The target is a transcription regulator AsnC/Lrp ligand binding domain-containing protein from Nitrososphaerota.

Target sequence: MEKSSVTYAPPEAAFIMINCEMGYELSVEEELRNITGITEIERTIGNYDIVAKVEVQSVKTLRDIITFKIRRIKEVRSTTTLMCIDSTLPMIAQ

Starting antibody Fv, with heavy (HC) and light (LC) chains each numbered sequentially: VH: QVQLQETGGGLVQPGASMKLSCKASGFTITDYIMYWVRQRPGQGLEWVAWIDADTGRTDYNDKVKGRATITRDTSSNTAYLQMSSLTSEDTAVYYCAREDLGLDYWGQGTTVTVSS VL: DIVLTQTPLTLPVSPGQRATISCRASQSLTDQLGNYLQWYQQKPGQPPKLLVYWGSNLFSGVPARFSGSGSGTDFTLTIHPVEPEDFATYFCQQNFMTPQTFGGGTKLEIK

The two are predicted to dock like this:
């Protein structure tokens, strides 16, 4: 638990690749902007409609945002999580 | 200690409305998603609705959409389910639950019987 | 909607034996953060009780004879050894995507 006044990068960061129901991309983007912990949102071309960056203090909080906030938007069809890696931590799932 | 208590069940006429209450104690509902789950006699569990008690966002099972409303009152730490146009298909035990690590705490349930 | 199919519907076992209950999902319930599958126990006249969350984590106060395993679309609840108080109905449930759905249940019966 950090008590410093110096700004730190949160210990958990991830990109969430989001696919929406056709025609709902703008409304989903608007809902995403209201979620605490989402720091960047971009609409994209390709296999995903939206990419959101989540920056939070714990894996549980990251899971809660994905499960209880992002995936609870009715027009979200699917999400895929890409974990950001601290350069000092080993990769387990490669 | 975490407790949930449902009230408001009973015998109702077809086409009538009902309002169920879920009083929570031992936690603050605004920290959780609150659920209503029902179980028809001899049947499995069926999600009815949830509310994110912090934001007020809701969603409903298609079977009740348009005639169900889930709400909360943060000052009384209580969630509610109101349903209209009741039919015999709505006869069930209605449970309230909170979601954190899954649906980790449930109430005792309240029975709604729609007379046929 | 994600469909959860439980097998068997009824599982007769004797106390002391192993019971194995399966839950199959119509799409994967696993991502980089783990599994989004829960198991519940329900006895007649009582609310369900959470047993396992995130596929394999025992909820507080649940006896060690219960265990969950699996990933992707295939999940298993194992009870070993079965005790007399374990005869009940067991449900799986997913919270991967709304609507959050339940399996149809498996009734564990005394053989």
């Amino acid at each position: 638990m950090e008590k410093s006044s110096v700004t730190y990068a949160p210990p958990e960061a991830a990109f969430i690749m989001i696919n929406c129901e056709m025609g709902y991309e703008l409304s989903v983007e608007e809902e995403l902007r209201n979620i605490t912990g989402i720091t960047e949102i971009e609409r994209t071309i390709g296999n995903y409609d939206i990419v959101a960056k989540v920056e939070v203090q714990s894996v549980k909080t990251l899971r809660d945002i994905i499960t209880f906030k992002i995936r609870r938007i009715k027009e979200v069809r699917s999400t895929t999580t890409l974990m950001c890696i601290d350069s000092t931590l080993p990769m387990i799932a490669q | 200690q975490v407790q949930l208590q449902e009230t408001g069940g009973g015998l109702v006429q077809p086409g009538a409305s009902m309002k169920l209450s879920c009083k929570a104690s031992g936690f603050t509902i605004t920290d959780y998603i609150m659920y209503w789950v029902r179980q028809r006699p001899g049947q499995g569990l069926e999600w009815v609705a949830w509310i994110d008690a912090d934001t007020g966002r809701t969603d409903y099972n298609d079977k009740v959409k348009g005639r169900a409303t889930i709400t909360r009152d943060t000052s009384s730490n209580t969630a509610y389910l109101q349903m209209s146009s009741l039919t015999s298909e709505d006869t069930a035990v209605y449970y309230c639950a909170r979601e954190d690590l899954g649906l980790d705490y449930w109430g005792q349930g309240t029975t709604v019987t729609v007379s046929s | 909607d994600i469909v959860l199919t439980q097998t068997p519907l009824t599982l007769p076992v004797s106390p002391g034996q192993r019971a194995t209950i399966s839950c199959r999902a119509s799409q994967s319930l696993t991502d980089q953060l783990g599994n989004y599958l829960q198991w519940y126990q329900q006895k007649p006249g009582q609310p369900p009780k959470l047993l396992v969350y995130w596929g394999s984590n025992l909820f507080s106060g649940v006896p060690a004879r219960f265990s969950g395993s699996g990933s992707g679309t295939d999940f298993t609840l194992t009870i070993h050894p079965v005790e007399p108080e374990d005869f009940a109905t067991y449900f799986c449930q997913q919270n991967f995507m709304t609507p959050q759905t339940f399996g149809g249940g498996t009734k564990l019966e005394i053989k």

All structures and binding outcomes here are computed predictions, not measurements.

## Round 1

Q: HC Asp100 (CDR-H3) forms a salt bridge with target Lys60 but lies near the like-charged Asp64. LC Tyr36 (CDR-L1) rests against target Arg63 and Thr67. What does HC D100Y + LC Y36W do?

A: The modelled interaction gets much weaker, and no reliable pose emerges. Lost charge or added bulk could be responsible. The starting design remains the reference, the best so far.

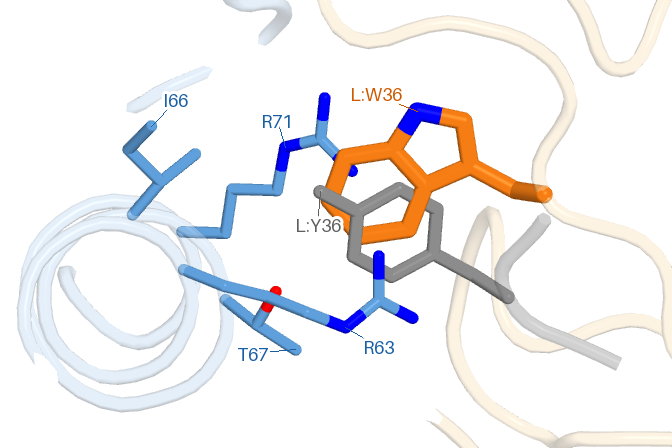
LC Y36W near target Arg63, Ile66, Thr67 and Arg71, with the old side chain gray, the new one orange and target residues blue. Throughout, dashed lines are the polar contacts of just the one model drawn; the discussion ignores those that don't recur across predictions.

## Round 2

Q: LC Trp54 (CDR-L2) lies against target Arg63. How does LC W54Q fare?

A: It strengthens the modelled interaction and becomes the reference. Gln54 still touches Arg63, while HC Ile33 gains contact with target Arg72 and HC Asp100 loses its salt bridge. A slimmer polar side chain may suit this spot, though the contacts offer no clear explanation.

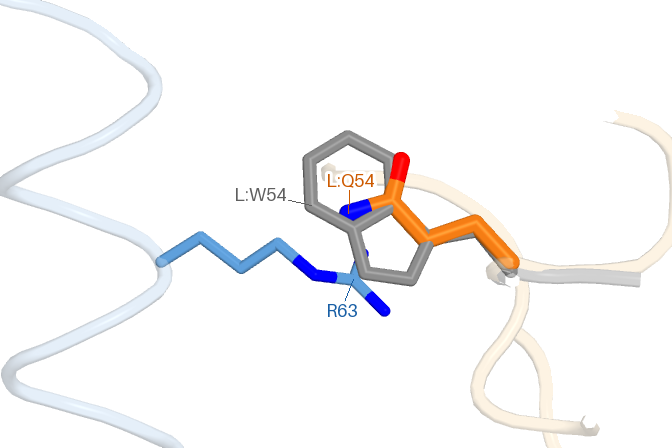
LC W54Q beside target Arg63.

## Round 3

Q: HC Arg57 (CDR-H2) pairs with target Glu31, and LC Phe96 (CDR-L3) leans on target Arg71. What follows from HC R57Y + LC F96L?

A: The modelled interaction weakens, so the reference stays. In a shifted pose, Tyr57 meets target Arg72 and Leu96 makes a backbone hydrogen bond to Arg71. The Glu31 salt bridge disappears, as does the one between HC Glu99 and Arg72, probably outweighing the gains.

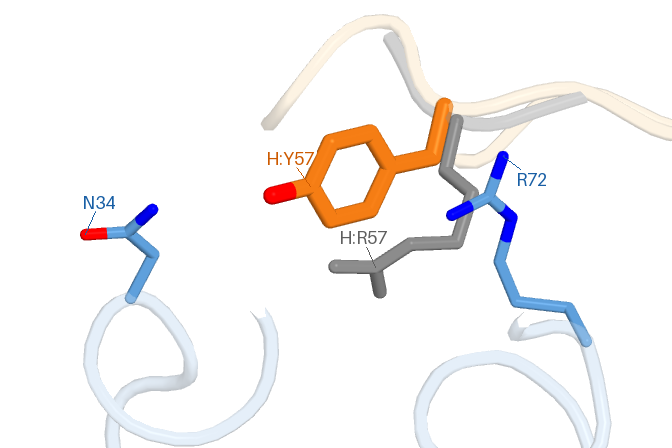
HC R57Y near target Asn34 and Arg72, with the old binder laid onto the new pose.

## Round 4

Q: LC Asp31 (CDR-L1) makes a salt bridge with target Arg71. What happens with LC D31S?

A: A much weaker modelled interaction rules it out. Ser31 makes no lasting contact, and LC Leu33, Met97 and Gln100 also lose contacts. The negative charge likely helps anchor the light chain.

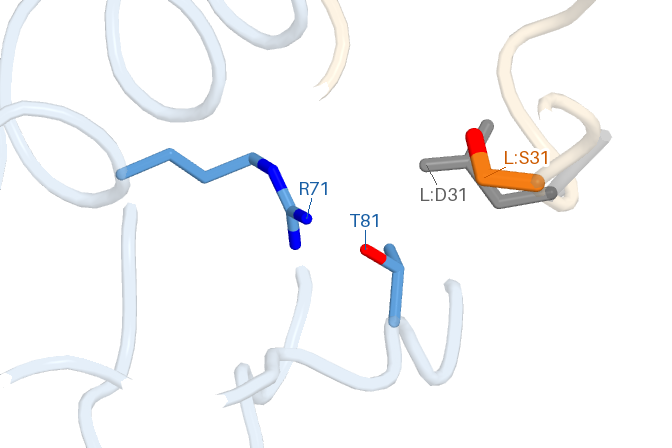
LC D31S near target Arg71 and Thr81.

## Round 5

Q: In CDR-L1, LC Leu33 nestles against target Leu62, Arg63 and Met83, with a backbone hydrogen bond to Arg63, which LC Gly34 only grazes. What about LC L33N + G34D?

A: The modelled interaction becomes far weaker, and the pair is dropped. Asp34 gains a salt bridge with Arg63, but Asn33 loses hold of the target, and LC Asn35 loses its backbone bond to Arg63. The new charge pair apparently cannot make up for the lost hydrophobic and backbone contacts.

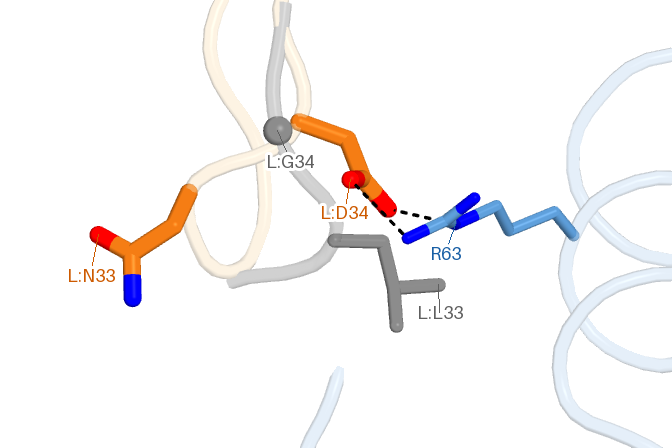
LC L33N + G34D near target Arg63, with the old binder laid onto the new pose.

## Round 6

Q: HC Thr58 (CDR-H2) has no stable target contact, and HC Asp100 now only brushes target Lys60 and Phe68. What does HC T58Y + D100Y bring?

A: It weakens the modelled interaction and is not kept. Tyr58 finds no lasting partner, while Tyr100 lies against Lys60 and hydrogen-bonds to it. These contacts do not explain the decline.

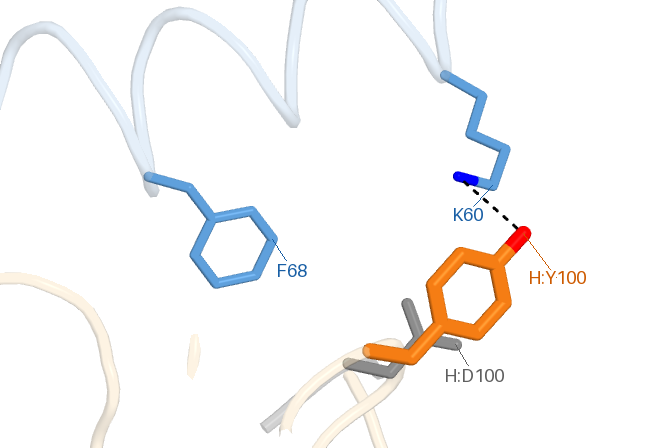
HC D100Y near target Lys60 and Phe68.

## Round 7

Q: HC Thr58 still has no steady partner, and LC Asp31 pairs with target Arg71. How does HC T58W + LC D31E compare?

A: The modelled interaction gets stronger, making this the reference. Trp58 touches target Lys74. Glu31 keeps the salt bridge and adds a hydrogen bond to target Thr81, while LC Tyr36 gains one to Arg71. The longer acid plausibly reaches both partners, but neither replacement can be credited alone.

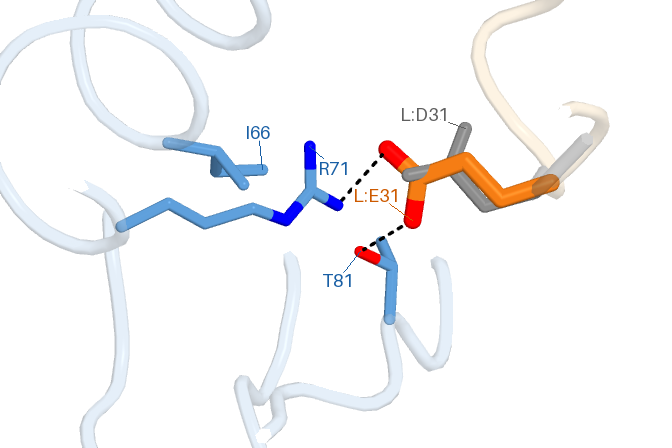
LC D31E near target Ile66, Arg71 and Thr81.

## Round 8

Q: LC Gly34 skims target Arg63, and LC Gln54 rests on the same arginine. What is the effect of LC G34A + Q54R?

A: The modelled interaction weakens sharply, with no dependable pose, and the reference holds. Arg54 may repel Arg63, or alanine may strain a loop that relies on glycine's flexibility.

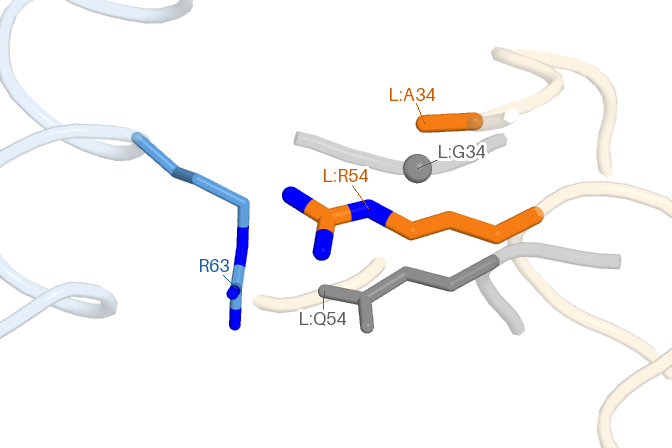
LC G34A + Q54R around target Arg63.

## Round 9

Q: HC Trp50 (CDR-H2) sits against target Arg72. What does HC W50E do?

A: It makes the modelled interaction much weaker and is discarded. Glu50 forms a salt bridge with Arg72, but HC Glu99 loses its own, and HC Ile33 loses contact with that arginine. The new acid seems merely to displace an existing partner, at the cost of a broad aromatic surface.

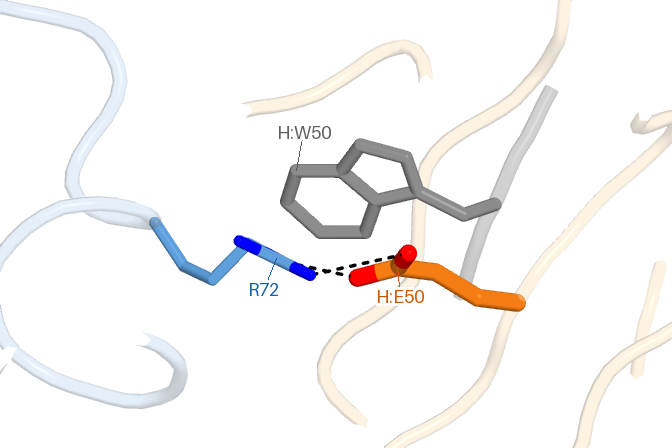
HC W50E beside target Arg72.

## Round 10

Q: HC Glu99 (CDR-H3) touches target Phe68 and forms a salt bridge with Arg72. How does HC E99D turn out?

A: The modelled interaction is far weaker, with no trustworthy pose, so Glu99 stays. Aspartate keeps the charge but is a carbon shorter, probably too short to serve both partners.

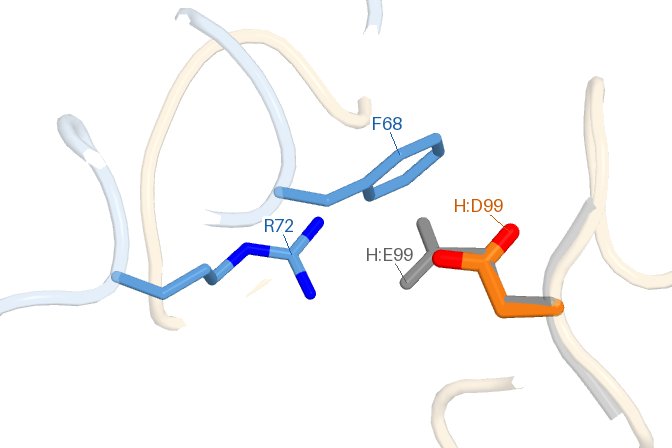
HC E99D near target Phe68 and Arg72, with the variant laid onto the earlier design's pose.

## Round 11

Q: HC Ile33 (CDR-H1) contacts target Phe68 and Arg72, while LC Gln54 contacts target Arg63. What comes of HC I33K + LC Q54G?

A: No reliable pose is found, and the much weaker modelled interaction leaves the reference unchanged. Lysine would put positive charge beside Arg72, and glycine removes a side chain from Arg63. Either could be at fault.

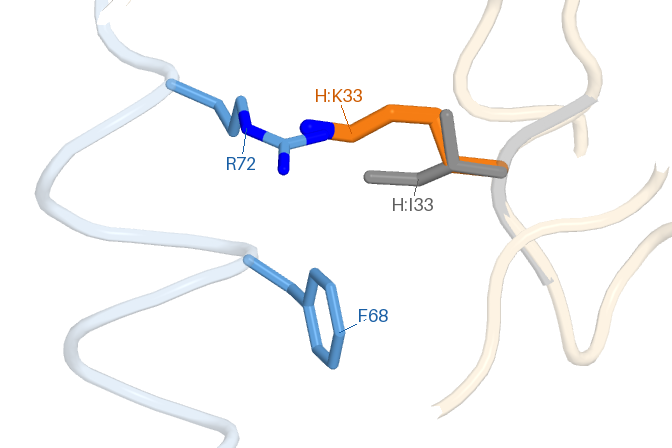
HC I33K near target Phe68 and Arg72, with the variant laid onto the earlier design's pose.

## Round 12

Q: In CDR-L3, LC Asn95 lightly touches target Thr67, Phe68 and Arg72, and LC Gln100 grazes Arg72. What does LC N95D + Q100D change?

A: The modelled interaction gets far weaker, and the pair is rejected. Asp95 bridges to target Arg63, Asp100 has no stable partner, and the pose moves. HC Asp52 and Arg57 lose their salt bridges to target Lys69 and Glu31. The added charge may pull the antibody out of register.

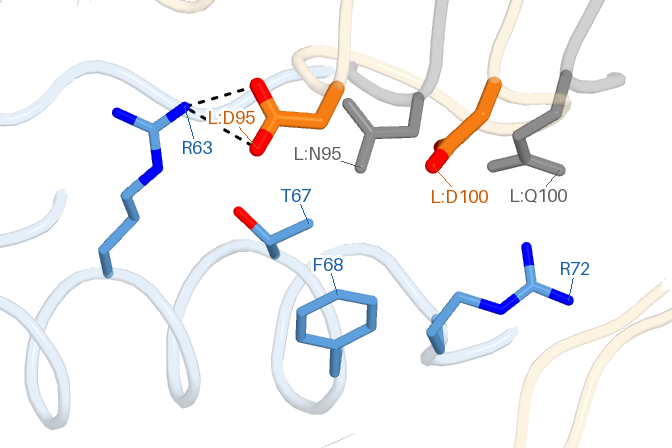
LC N95D + Q100D near target Arg63, Thr67, Phe68 and Arg72.

## Round 13

Q: LC Met97 (CDR-L3) lies along target Arg71. What happens with LC M97Y?

A: A stronger modelled interaction makes this the reference. Tyr97 keeps the Arg71 contact, reaches target Ser78 and hydrogen-bonds to the backbone of Thr79. Its ring likely covers the arginine while its hydroxyl engages the strand.

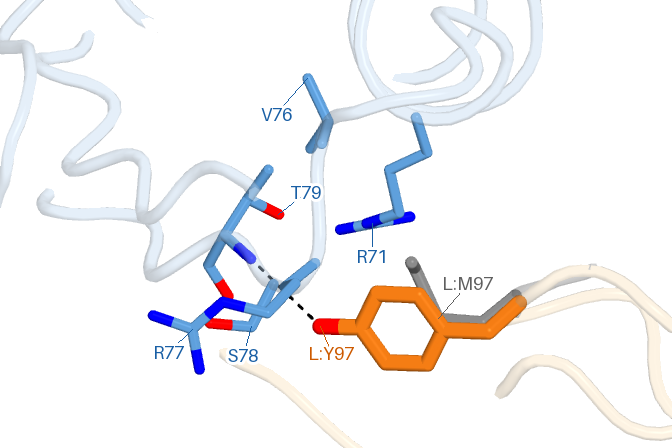
LC M97Y near target Arg71, Val76, Arg77, Ser78 and Thr79.

## Round 14

Q: LC Tyr97 touches target Arg71 and Ser78 and bonds to the Thr79 backbone. How does LC Y97R fare?

A: It greatly weakens the modelled interaction, so Tyr97 stays. Arg97 loses those contacts and only brushes target Arg77. A positive side chain probably fits poorly among arginines.

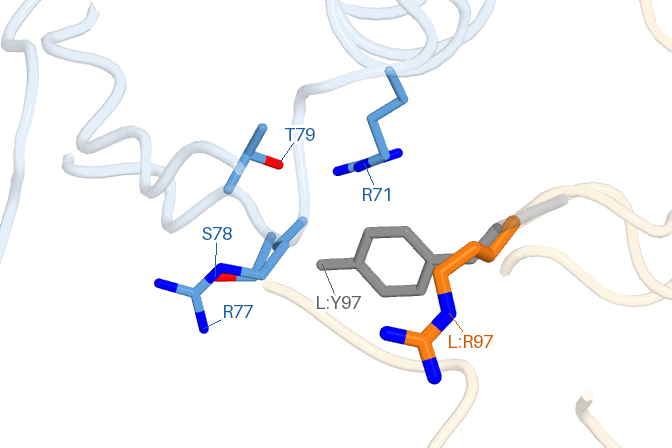
LC Y97R near target Arg71, Arg77, Ser78 and Thr79.

## Round 15

Q: LC Tyr97 spans from target Arg71 to Ser78 and Thr79. What does LC Y97N do there?

A: The modelled interaction becomes much weaker, and tyrosine is retained. Asn97 hydrogen-bonds to Arg71 but misses the strand, and LC Glu31 loses its salt bridge to Arg71. Polarity without the ring's size and reach appears insufficient.

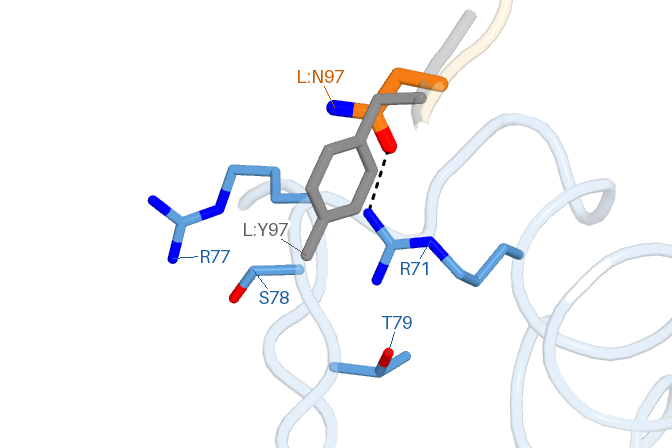
LC Y97N near target Arg71, Arg77, Ser78 and Thr79.

## Round 16

Q: LC Leu33 now fits against target Leu62, Arg63, Thr81 and Met83, with its backbone bonded to Arg63. What follows from LC L33D?

A: The modelled interaction is far weaker, and the reference stands. Asp33 keeps only the backbone bond, and the salt bridge from LC Glu31 to target Arg71 breaks. This largely hydrophobic patch likely disfavors a charge.

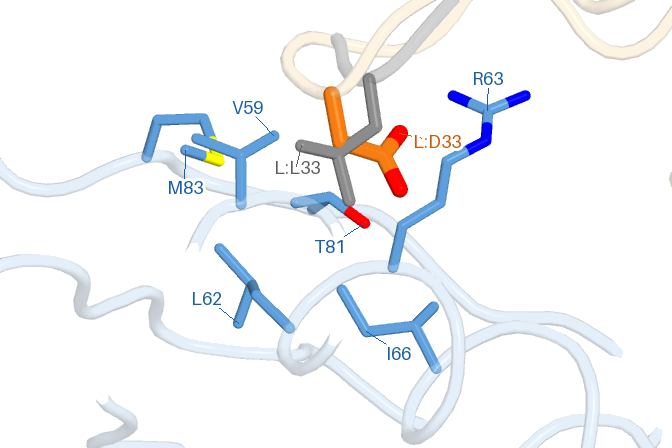
LC L33D near target Val59, Leu62, Arg63, Ile66, Thr81 and Met83.

## Round 17

Q: HC Asp100 grazes target Lys60 and Phe68, and LC Leu33 occupies the patch by target Leu62, Arg63 and Met83. What about HC D100L + LC L33F?

A: The pair makes the modelled interaction much weaker and is set aside. Leu100 only skims Phe68. Phe33 extends to target Val59 and Ile66, but the backbone bonds from LC positions 33 and 35 to Arg63 vanish. The ring may push the loop away, though Leu100 could also contribute.

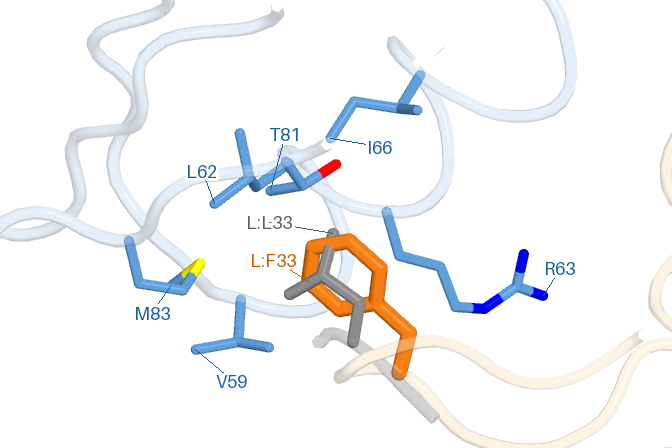
LC L33F near target Val59, Leu62, Arg63, Ile66, Thr81 and Met83.

## What this target wants

The best design comes from round 13 and carries HC T58W + LC D31E + LC W54Q + LC M97Y. Its modelled interaction is far stronger than the starting design's, with a confidently predicted interface.

Final sequence: VH: QVQLQETGGGLVQPGASMKLSCKASGFTITDYIMYWVRQRPGQGLEWVAWIDADTGRWDYNDKVKGRATITRDTSSNTAYLQMSSLTSEDTAVYYCAREDLGLDYWGQGTTVTVSS VL: DIVLTQTPLTLPVSPGQRATISCRASQSLTEQLGNYLQWYQQKPGQPPKLLVYQGSNLFSGVPARFSGSGSGTDFTLTIHPVEPEDFATYFCQQNFYTPQTFGGGTKLEIK

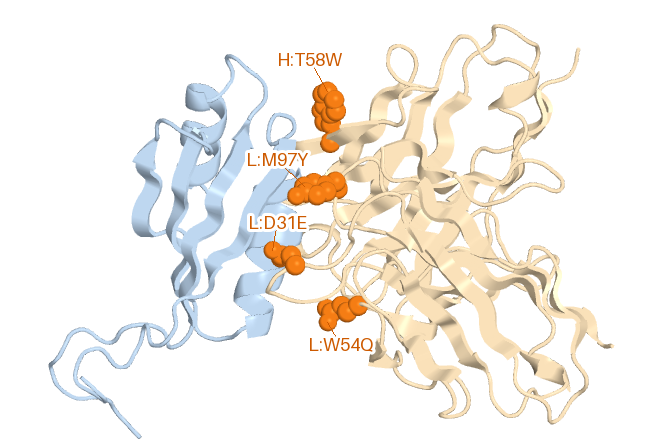
The whole final complex, with the target pale blue, the binder pale orange and side chains that differ from the start as orange spheres.

The predictions favor surrounding the target's helical arginines with well-placed acids and aromatic rings. Target Arg71 takes an acid at LC 31, glutamate in the best design, alongside LC Tyr36, Phe96 and Tyr97, the last also reaching the Thr79 backbone. Target Arg72 takes the ring of HC Trp50 and the full length of HC Glu99, with HC Ile33 covering it and Phe68. HC Asp52 and Arg57 supply salt bridges to target Lys69 and Glu31.

Around target Arg63, the predictions favor a medium-sized hydrophobic residue, leucine, at LC 33, intact CDR-L1 backbone bonds, and glutamine at LC 54. HC Trp58 makes no steady contact in the final model, so its role is uncertain.

They argue against removing the acid at LC 31, shortening HC Glu99, making LC 33 polar, or placing positive charge beside the arginines. Extra acids are also disfavored where they cost existing contacts: the variants that gain a salt bridge through a new acid all have weaker modelled interactions.